Engineer: The target is a transcription factor zinc-finger domain-containing protein from Bacillaceae.

Target sequence: MDVIPFSHTWPYERQFDDIYFQSCPFCGQENVLLNMKKSELNQALEGIKTSVNLPCCRGRLTILEADQDYFWTNKPLRKDEA

Starting minibinder: SSEEAAAQLAKNIRDALKDLLKALEDGDKKMADKIVGMALKLVAKLEKVPVNEGQQKLIGQTKQVKQQYEKSPEAAIEAVKAVLAS

Predicted structure:
């Protein structure tokens, strides 16, 4: 049984059908509109693995599942404090 | 194993609280709201599995962080610092 580490999470925002990051986890660009449709977000909310590409840096996220505020991904996105 | 899951949940709660402290110190209320909500969801998950004494203490401490957050960001900062110092 795997619990996804919090270091593998990133918060997202929704405004109508737009899904965006306040800041990109890879390059730090602000207000990044995700190339992600509402149906793809709904799949992630149901625990269906979903990929998204970031237009700012061409980074790729594999989203294992989502909740209403966070994507839970397959790799660390945050610096851990030792 | 259920012990490994509990340990990872507890680590996730502490990591979320570190991020909460940063958001509170930065005055980022929107982010602080999100992190408090996530920390309580993690607590709810941890409550559903067998836990040790330290994990049980963390559950109570995180709930107290929420209570202090409802009072003020400054009260939440003090509560989070107390958790992370232990």
């Amino acid at each position: 049984m795997d619990v996804i580490p919090f270091s593998h999470t990133w918060p997202y925002e929704r405004q109508f059908d737009d899904i965006y990051f306040q800041s990109c986890p890879f390059c730090g660009q602000e207000n990044v509109l995700l190339n992600m449709k509402k149906s793809e977000l709904n799949q992630a909310l149901e625990g269906i693995k979903t990929s998204v590409n970031l237009p700012c840096c061409r980074g790729r996220l594999t989203i294992l599942e989502a909740d209403q505020d966070y994507f839970w991904t397959n790799k660390p996105l945050r610096k851990d404090e030792a | 194993s259920s012990e490994e899951a509990a340990a990872q949940l507890a680590k996730n709660i502490r990591d979320a609280l570190k991020d909460l402290l940063k958001a509170l110190e930065d005055g980022d209320k929107k982010m602080a709201d999100k992190i408090v909500g996530m920390a309580l969801k993690l607590v709810a998950k941890l409550e559903k599995v067998p836990v040790n004494e330290g994990q049980q203490k963390l559950i109570g401490q995180t709930k107290q962080v929420k209570q202090q957050y409802e009072k003020s960001p400054e009260a939440a900062i003090e509560a989070v610092k107390a958790v992370l110092a232990s």

Analyst: Every structure and every effect on binding here is computed, not measured.

Engineer: The first mutant has tyrosine in place of the binder's Lys11, a helix 1 residue that forms a salt bridge with the target's Asp80. How is the favourability of binding affected?

Analyst: It is predicted to go down. Tyrosine finds no lasting contact with the target, and the likely cost is the lost charge pair. The starting design remains the reference, our best so far.

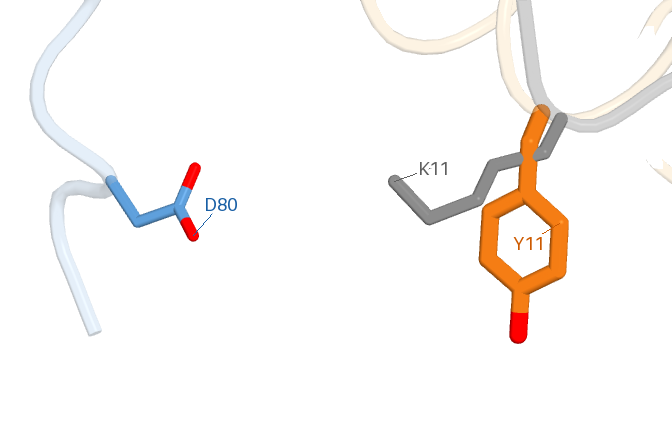
Tyrosine in place of Lys11 near Asp80, with the old side chain gray, the new one orange and the target's residues blue. Each close-up shows one of several predicted models, with close polar atoms joined by dashes; the text follows the consensus of the predictions, so the two can differ.

Engineer: Gln8, also in the binder's helix 1, rests against the target's Val3 and Pro5. With threonine in its place, is binding tightened or loosened?

Analyst: Loosened, by the look of the prediction. Threonine keeps Val3 but loses Pro5, probably because it is too short to span both. Gln8 stays.

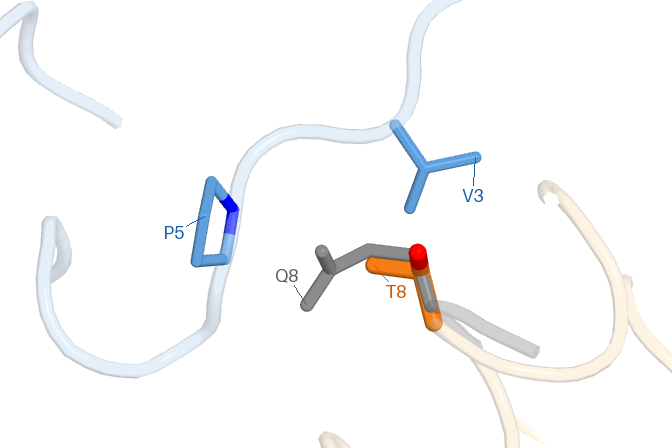
Threonine in place of Gln8, with the target's Val3 and Pro5.

Engineer: If glutamate in place of Gln8, beside that same Val3 and Pro5, were the only difference from the reference, would binding remain the same?

Analyst: No, it is expected to decrease sharply, and the mutant has no reliable bound position. Glutamate matches glutamine's length, so reach alone is not enough. A negative charge may be poorly tolerated against these nonpolar residues.

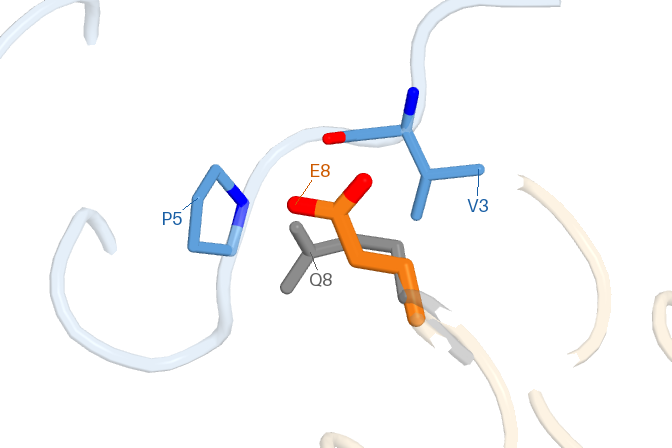
Glutamate in place of Gln8, with the target's Val3 and Pro5.

Engineer: The binder's Asp15, in helix 1, touches the target's Phe6 and lies near the like charge of its Asp80. What does serine there do to affinity?

Analyst: Lowers it, in the model. Serine still touches Phe6 and removes the apparent repulsion, so the contacts don't explain the loss. Asp15 stays.

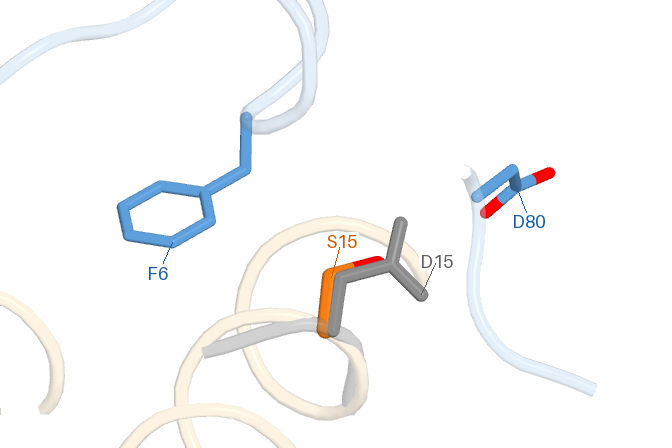
Serine in place of Asp15, with the target's Phe6 and Asp80.

Engineer: In the binder's helix 2, Lys34 hydrogen-bonds to the backbone of the target's Tyr12, forms salt bridges with Glu13 and Asp69, and also lies against Asp69. How does tyrosine in its place alter recognition?

Analyst: Predicted recognition worsens greatly, with no convincing arrangement of the complex. Lysine's flexible, positively charged tip can serve two carboxylates and a backbone oxygen at once, which a bulky neutral ring presumably cannot.

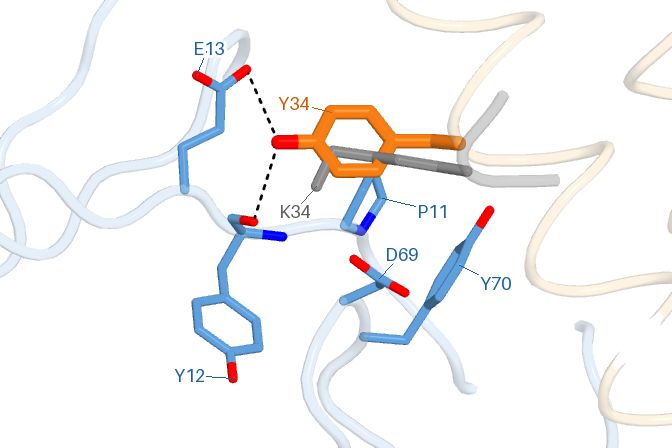
Tyrosine in place of Lys34, with the target's Pro11, Tyr12, Glu13, Asp69 and Tyr70.

Engineer: Further along helix 2, the binder's Lys41 only grazes the target's Asp67. How does leucine in its place affect the favourability of binding?

Analyst: It is essentially unaffected in the prediction. Leucine makes no persistent contact, and the lysine seemingly contributes little that could be lost. The reference is unchanged.

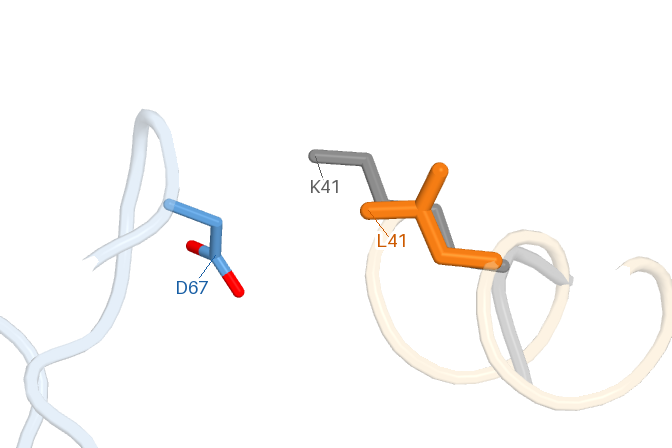
Leucine in place of Lys41, with the target's Asp67.

Engineer: Take glutamate in place of the binder's Lys34, which engages the target's Tyr12, Glu13 and Asp69. Is binding tightened or loosened?

Analyst: Loosened a great deal, going by the model, which cannot place this mutant with confidence. Reversing the charge between two acidic residues probably turns attraction into repulsion.

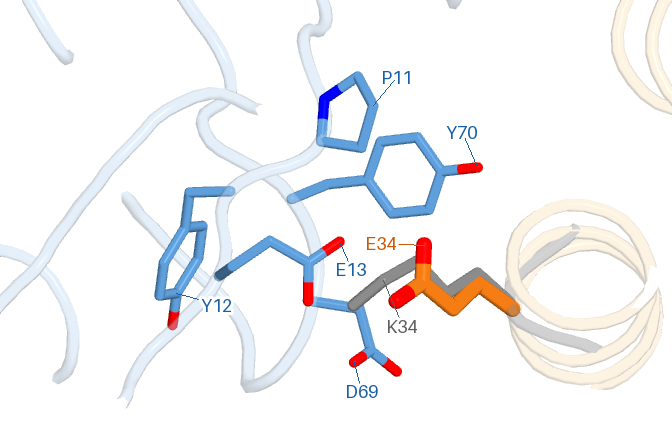
Glutamate in place of Lys34, laid onto the reference's pose, with the target's Pro11, Tyr12, Glu13, Asp69 and Tyr70.

Engineer: If asparagine in place of Lys34 were the only difference, facing those same three target residues, would binding remain the same?

Analyst: No, it is predicted to decrease, though less than with tyrosine or glutamate. Asparagine just brushes Asp69, and both salt bridges and the backbone hydrogen bond are gone. Small and neutral, it may avoid crowding and repulsion while lacking the reach and charge the site favours. Lys34 stays.

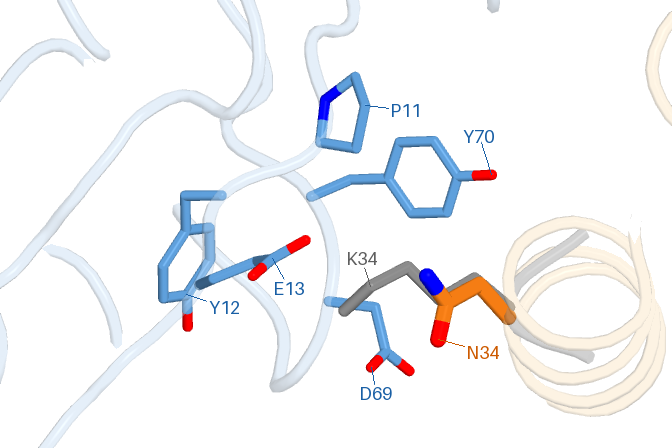
Asparagine in place of Lys34, with the target's Pro11, Tyr12, Glu13, Asp69 and Tyr70.

Engineer: What does arginine in place of the binder's Lys41, with its faint contact to the target's Asp67, do to affinity?

Analyst: Raises it, as computed. Arginine forms salt bridges with both Asp67 and Asp69 and lies against Gln68. Its longer reach and broad guanidinium group likely let it engage an acidic loop that lysine hardly meets and leucine misses. This mutant becomes the reference.

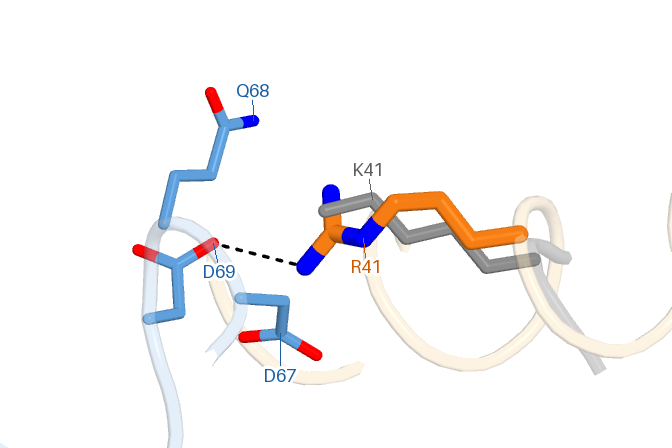
Arginine in place of Lys41, with the target's Asp67, Gln68 and Asp69.

Engineer: Ala5, early in the binder's helix 1, lightly touches the target's Met1 and Val3. How does glycine in its place alter recognition?

Analyst: Predicted recognition is about the same. Glycine keeps both faint contacts, suggesting that the alanine's methyl group matters little. The replacement is not carried forward.

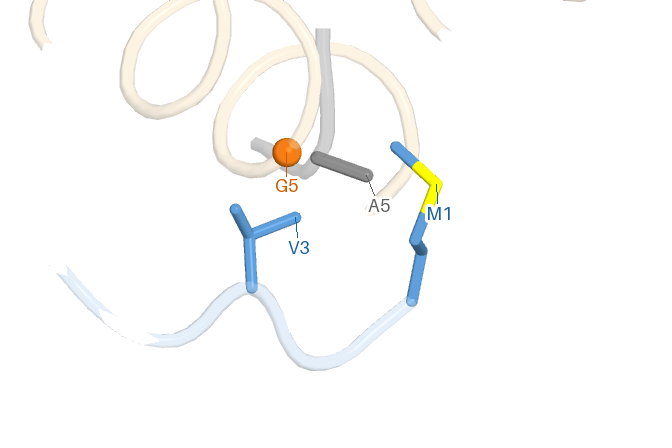
Glycine in place of Ala5, with the target's Met1 and Val3.

Engineer: One turn along, the binder's Leu9 sits against the target's Val3. How is the favourability of binding affected by alanine there?

Analyst: It drops steeply in the prediction. Alanine scarcely reaches Val3, so the likely cause is lost hydrophobic packing. The binder's Asp15 also no longer lies near the target's Asp80, but any relief from that fails to compensate. Leu9 stays.

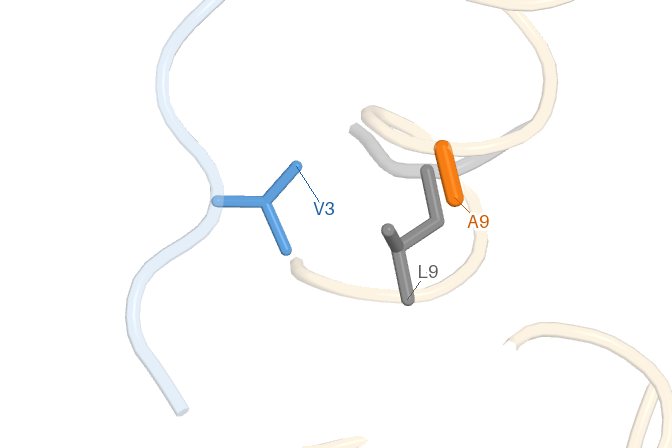
Alanine in place of Leu9, with the target's Val3.

Engineer: Met38, in the binder's helix 2, nestles against Tyr70 and Trp72 on a target strand. With arginine in its place, is binding tightened or loosened?

Analyst: Much loosened, by the look of the model, and no dependable bound position emerges. Methionine is flexible and nonpolar, well suited to aromatic surfaces. Arginine probably brings a charge that is costly to bury there. Met38 stays.

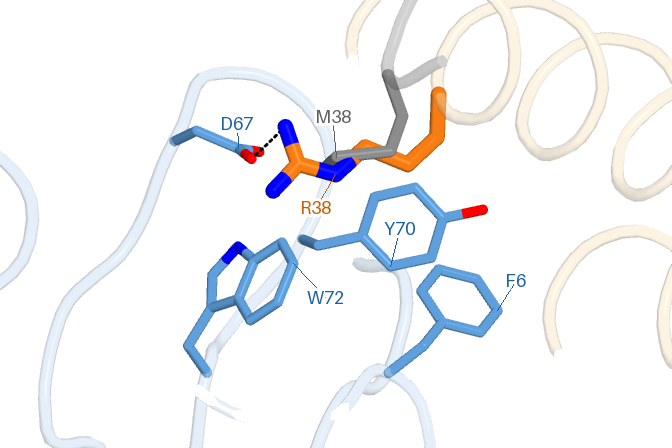
Arginine in place of Met38, with the target's Phe6, Asp67, Tyr70 and Trp72.

Engineer: The reference now carries Arg41, and its Lys34 still engages the target's Tyr12, Glu13 and Asp69. If tyrosine in place of Lys34 were the only difference from this reference, would binding remain the same?

Analyst: No, it is again expected to fall a long way, with the docking uncertain. Although Arg41 also pairs with Asp69, it apparently cannot stand in for the lysine's network.

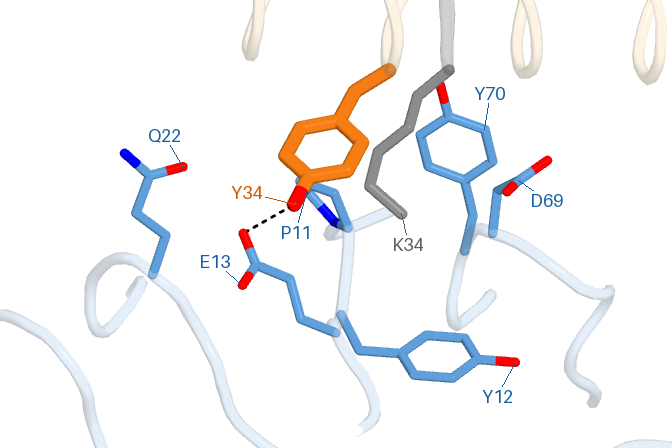
Tyrosine in place of Lys34, with the target's Pro11, Tyr12, Glu13, Gln22, Asp69 and Tyr70.

Engineer: The binder's Asn12, in helix 1, hydrogen-bonds to the backbone of the target's Ile4 and Phe6 and lies against Pro5 and Phe6. What does alanine in its place do to affinity?

Analyst: Lowers the predicted affinity severely, leaving no trustworthy placement of the binder. Asparagine's amide can both donate and accept hydrogen bonds, which likely holds this stretch of target backbone against the helix. A methyl group does neither. Asn12 stays.

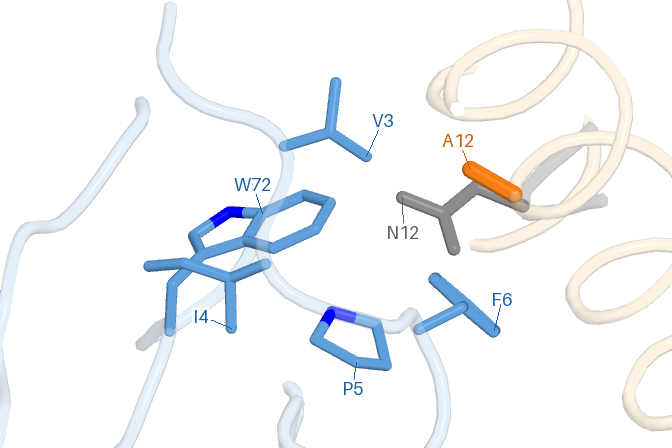
Alanine in place of Asn12, with the target's Val3, Ile4, Pro5, Phe6 and Trp72.

Engineer: Asp19, later in the binder's helix 1, touches the target's Phe6 and forms a salt bridge with its Arg78. How does glutamate in its place alter recognition?

Analyst: Recognition improves in the model. Glutamate keeps both interactions, while the binder's Lys34 gains packing against the target's Tyr70, and Arg41 against Asp67. The extra methylene may let the salt bridge form with the binder seated more comfortably. This is the new reference, with Glu19 and Arg41.

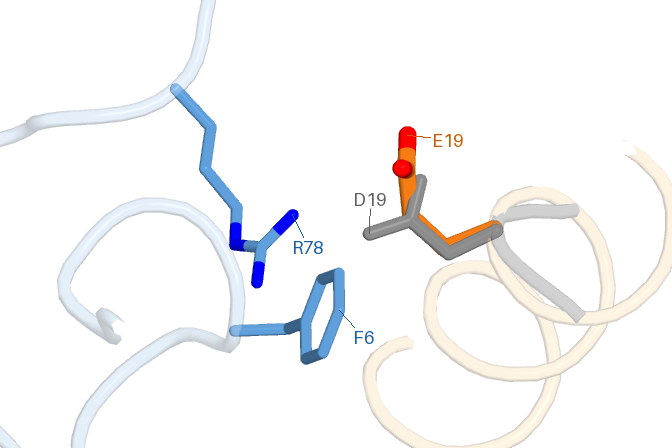
Glutamate in place of Asp19, with the target's Phe6 and Arg78.

Engineer: Ile35, in the binder's helix 2, only skims the target's Tyr70. How does alanine in its place affect the favourability of binding?

Analyst: It is predicted to go up. Alanine's own contact with Tyr70 is just as slight, but the binder's Glu19 now hydrogen-bonds to that tyrosine and packs against it, while Arg41 loses its packing against Asp67. The smaller side chain plausibly makes room for Glu19 and Tyr70 to meet. Ala35 joins the reference.

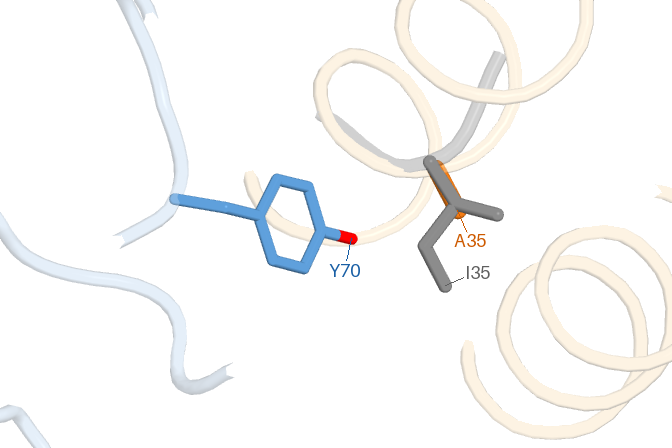
Alanine in place of Ile35, with the target's Tyr70.

Engineer: Leu42, in the binder's helix 2, leans on the target's Trp72. With lysine in its place, is binding tightened or loosened?

Analyst: Considerably loosened, the prediction suggests. Lysine still touches Trp72, and the binder's Lys34 gains contact with the target's Pro11. However, the binder's Ala16 loses its packing against Phe6, and Glu19 its packing against Tyr70. A charge beside the tryptophan may unsettle the wider aromatic patch. Leu42 stays.

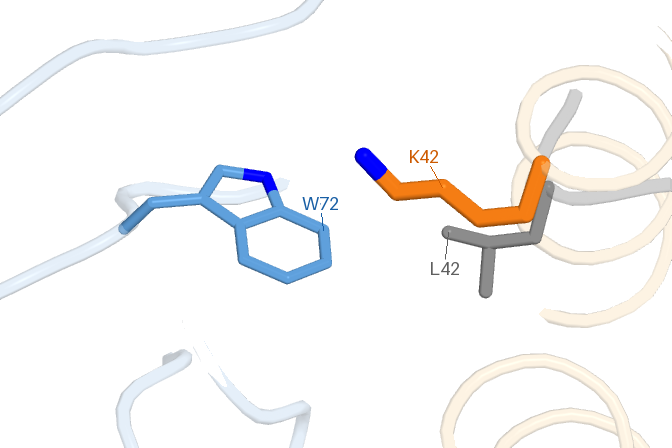
Lysine in place of Leu42, with the target's Trp72.

Engineer: If tyrosine in place of the binder's Ala35, which just brushes the target's Tyr70, were the only difference, would binding remain the same?

Analyst: No, it is expected to decrease. The new ring packs against the target's Phe6 and Tyr70 and hydrogen-bonds to Arg78, and the binder's Met38 and Arg41 gain contact with Thr9 and Asp67 respectively. But Glu19 loses its salt bridge to Arg78 and both its hydrogen bond and packing with Tyr70. The ring seems to crowd out a more valuable partner, consistent with alanine also outdoing isoleucine here. Ala35 stays.

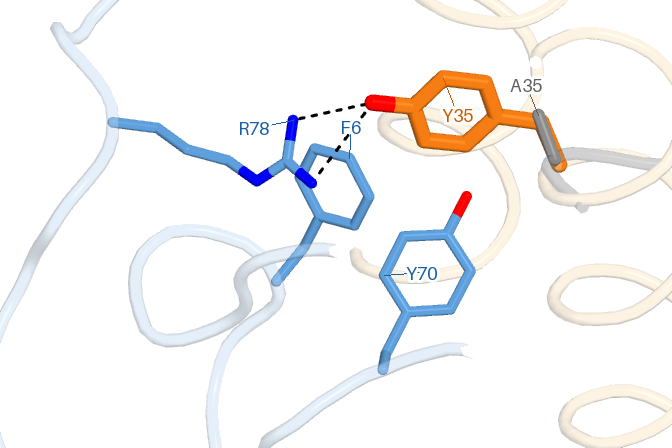
Tyrosine in place of Ala35, with the target's Phe6, Tyr70 and Arg78.

Engineer: Which design is best overall?

Analyst: The one with glutamate in place of Asp19, alanine in place of Ile35 and arginine in place of Lys41. It is predicted to bind far better than the start, with a confidently modelled interface.

Final sequence: SSEEAAAQLAKNIRDALKELLKALEDGDKKMADKAVGMALRLVAKLEKVPVNEGQQKLIGQTKQVKQQYEKSPEAAIEAVKAVLAS

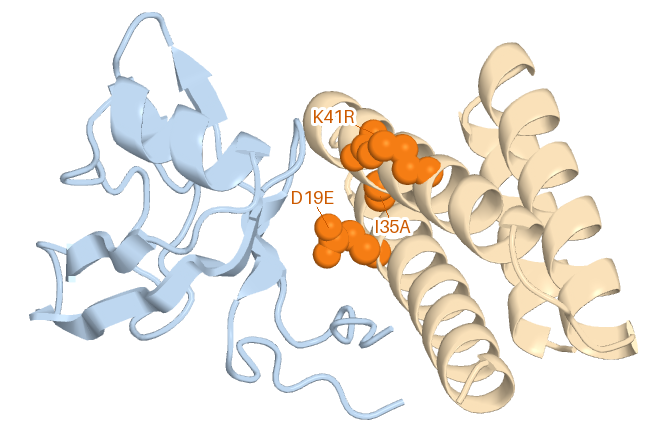
The whole final complex, with the target pale blue, the binder pale orange and the side chains that differ from the start as orange spheres.

Engineer: What does this target want from a binder?

Analyst: On the binder's helix 1, the predictions favour neutral, long Gln8 and hydrophobic Leu9 against the target's N-terminal segment, with the amide of Asn12 bonding to its backbone. Asp15 and Ala16 meet the target's Phe6, and Glu19 reaches its Tyr70 and Arg78. Lysine is preferred to tyrosine at binder position 11, though its salt bridge is not among the final contacts.

On helix 2, they favour positive charges facing the target's acids: Lys34 between Glu13 and Asp69, and Arg41 across Asp67 and Asp69. Nonpolar Met38 and Leu42 suit the aromatic patch around the target's Trp72, while position 35 does best small, apparently leaving space for Glu19. The binder's Lys30 and Met31 also make contacts but are not varied.

The predictions argue against shortening the binder's side chains at 8, 9, 12 or 15, putting an acid at 8, giving up the lysine at 34, adding bulk at 35, or placing a positive charge at 38 or 42.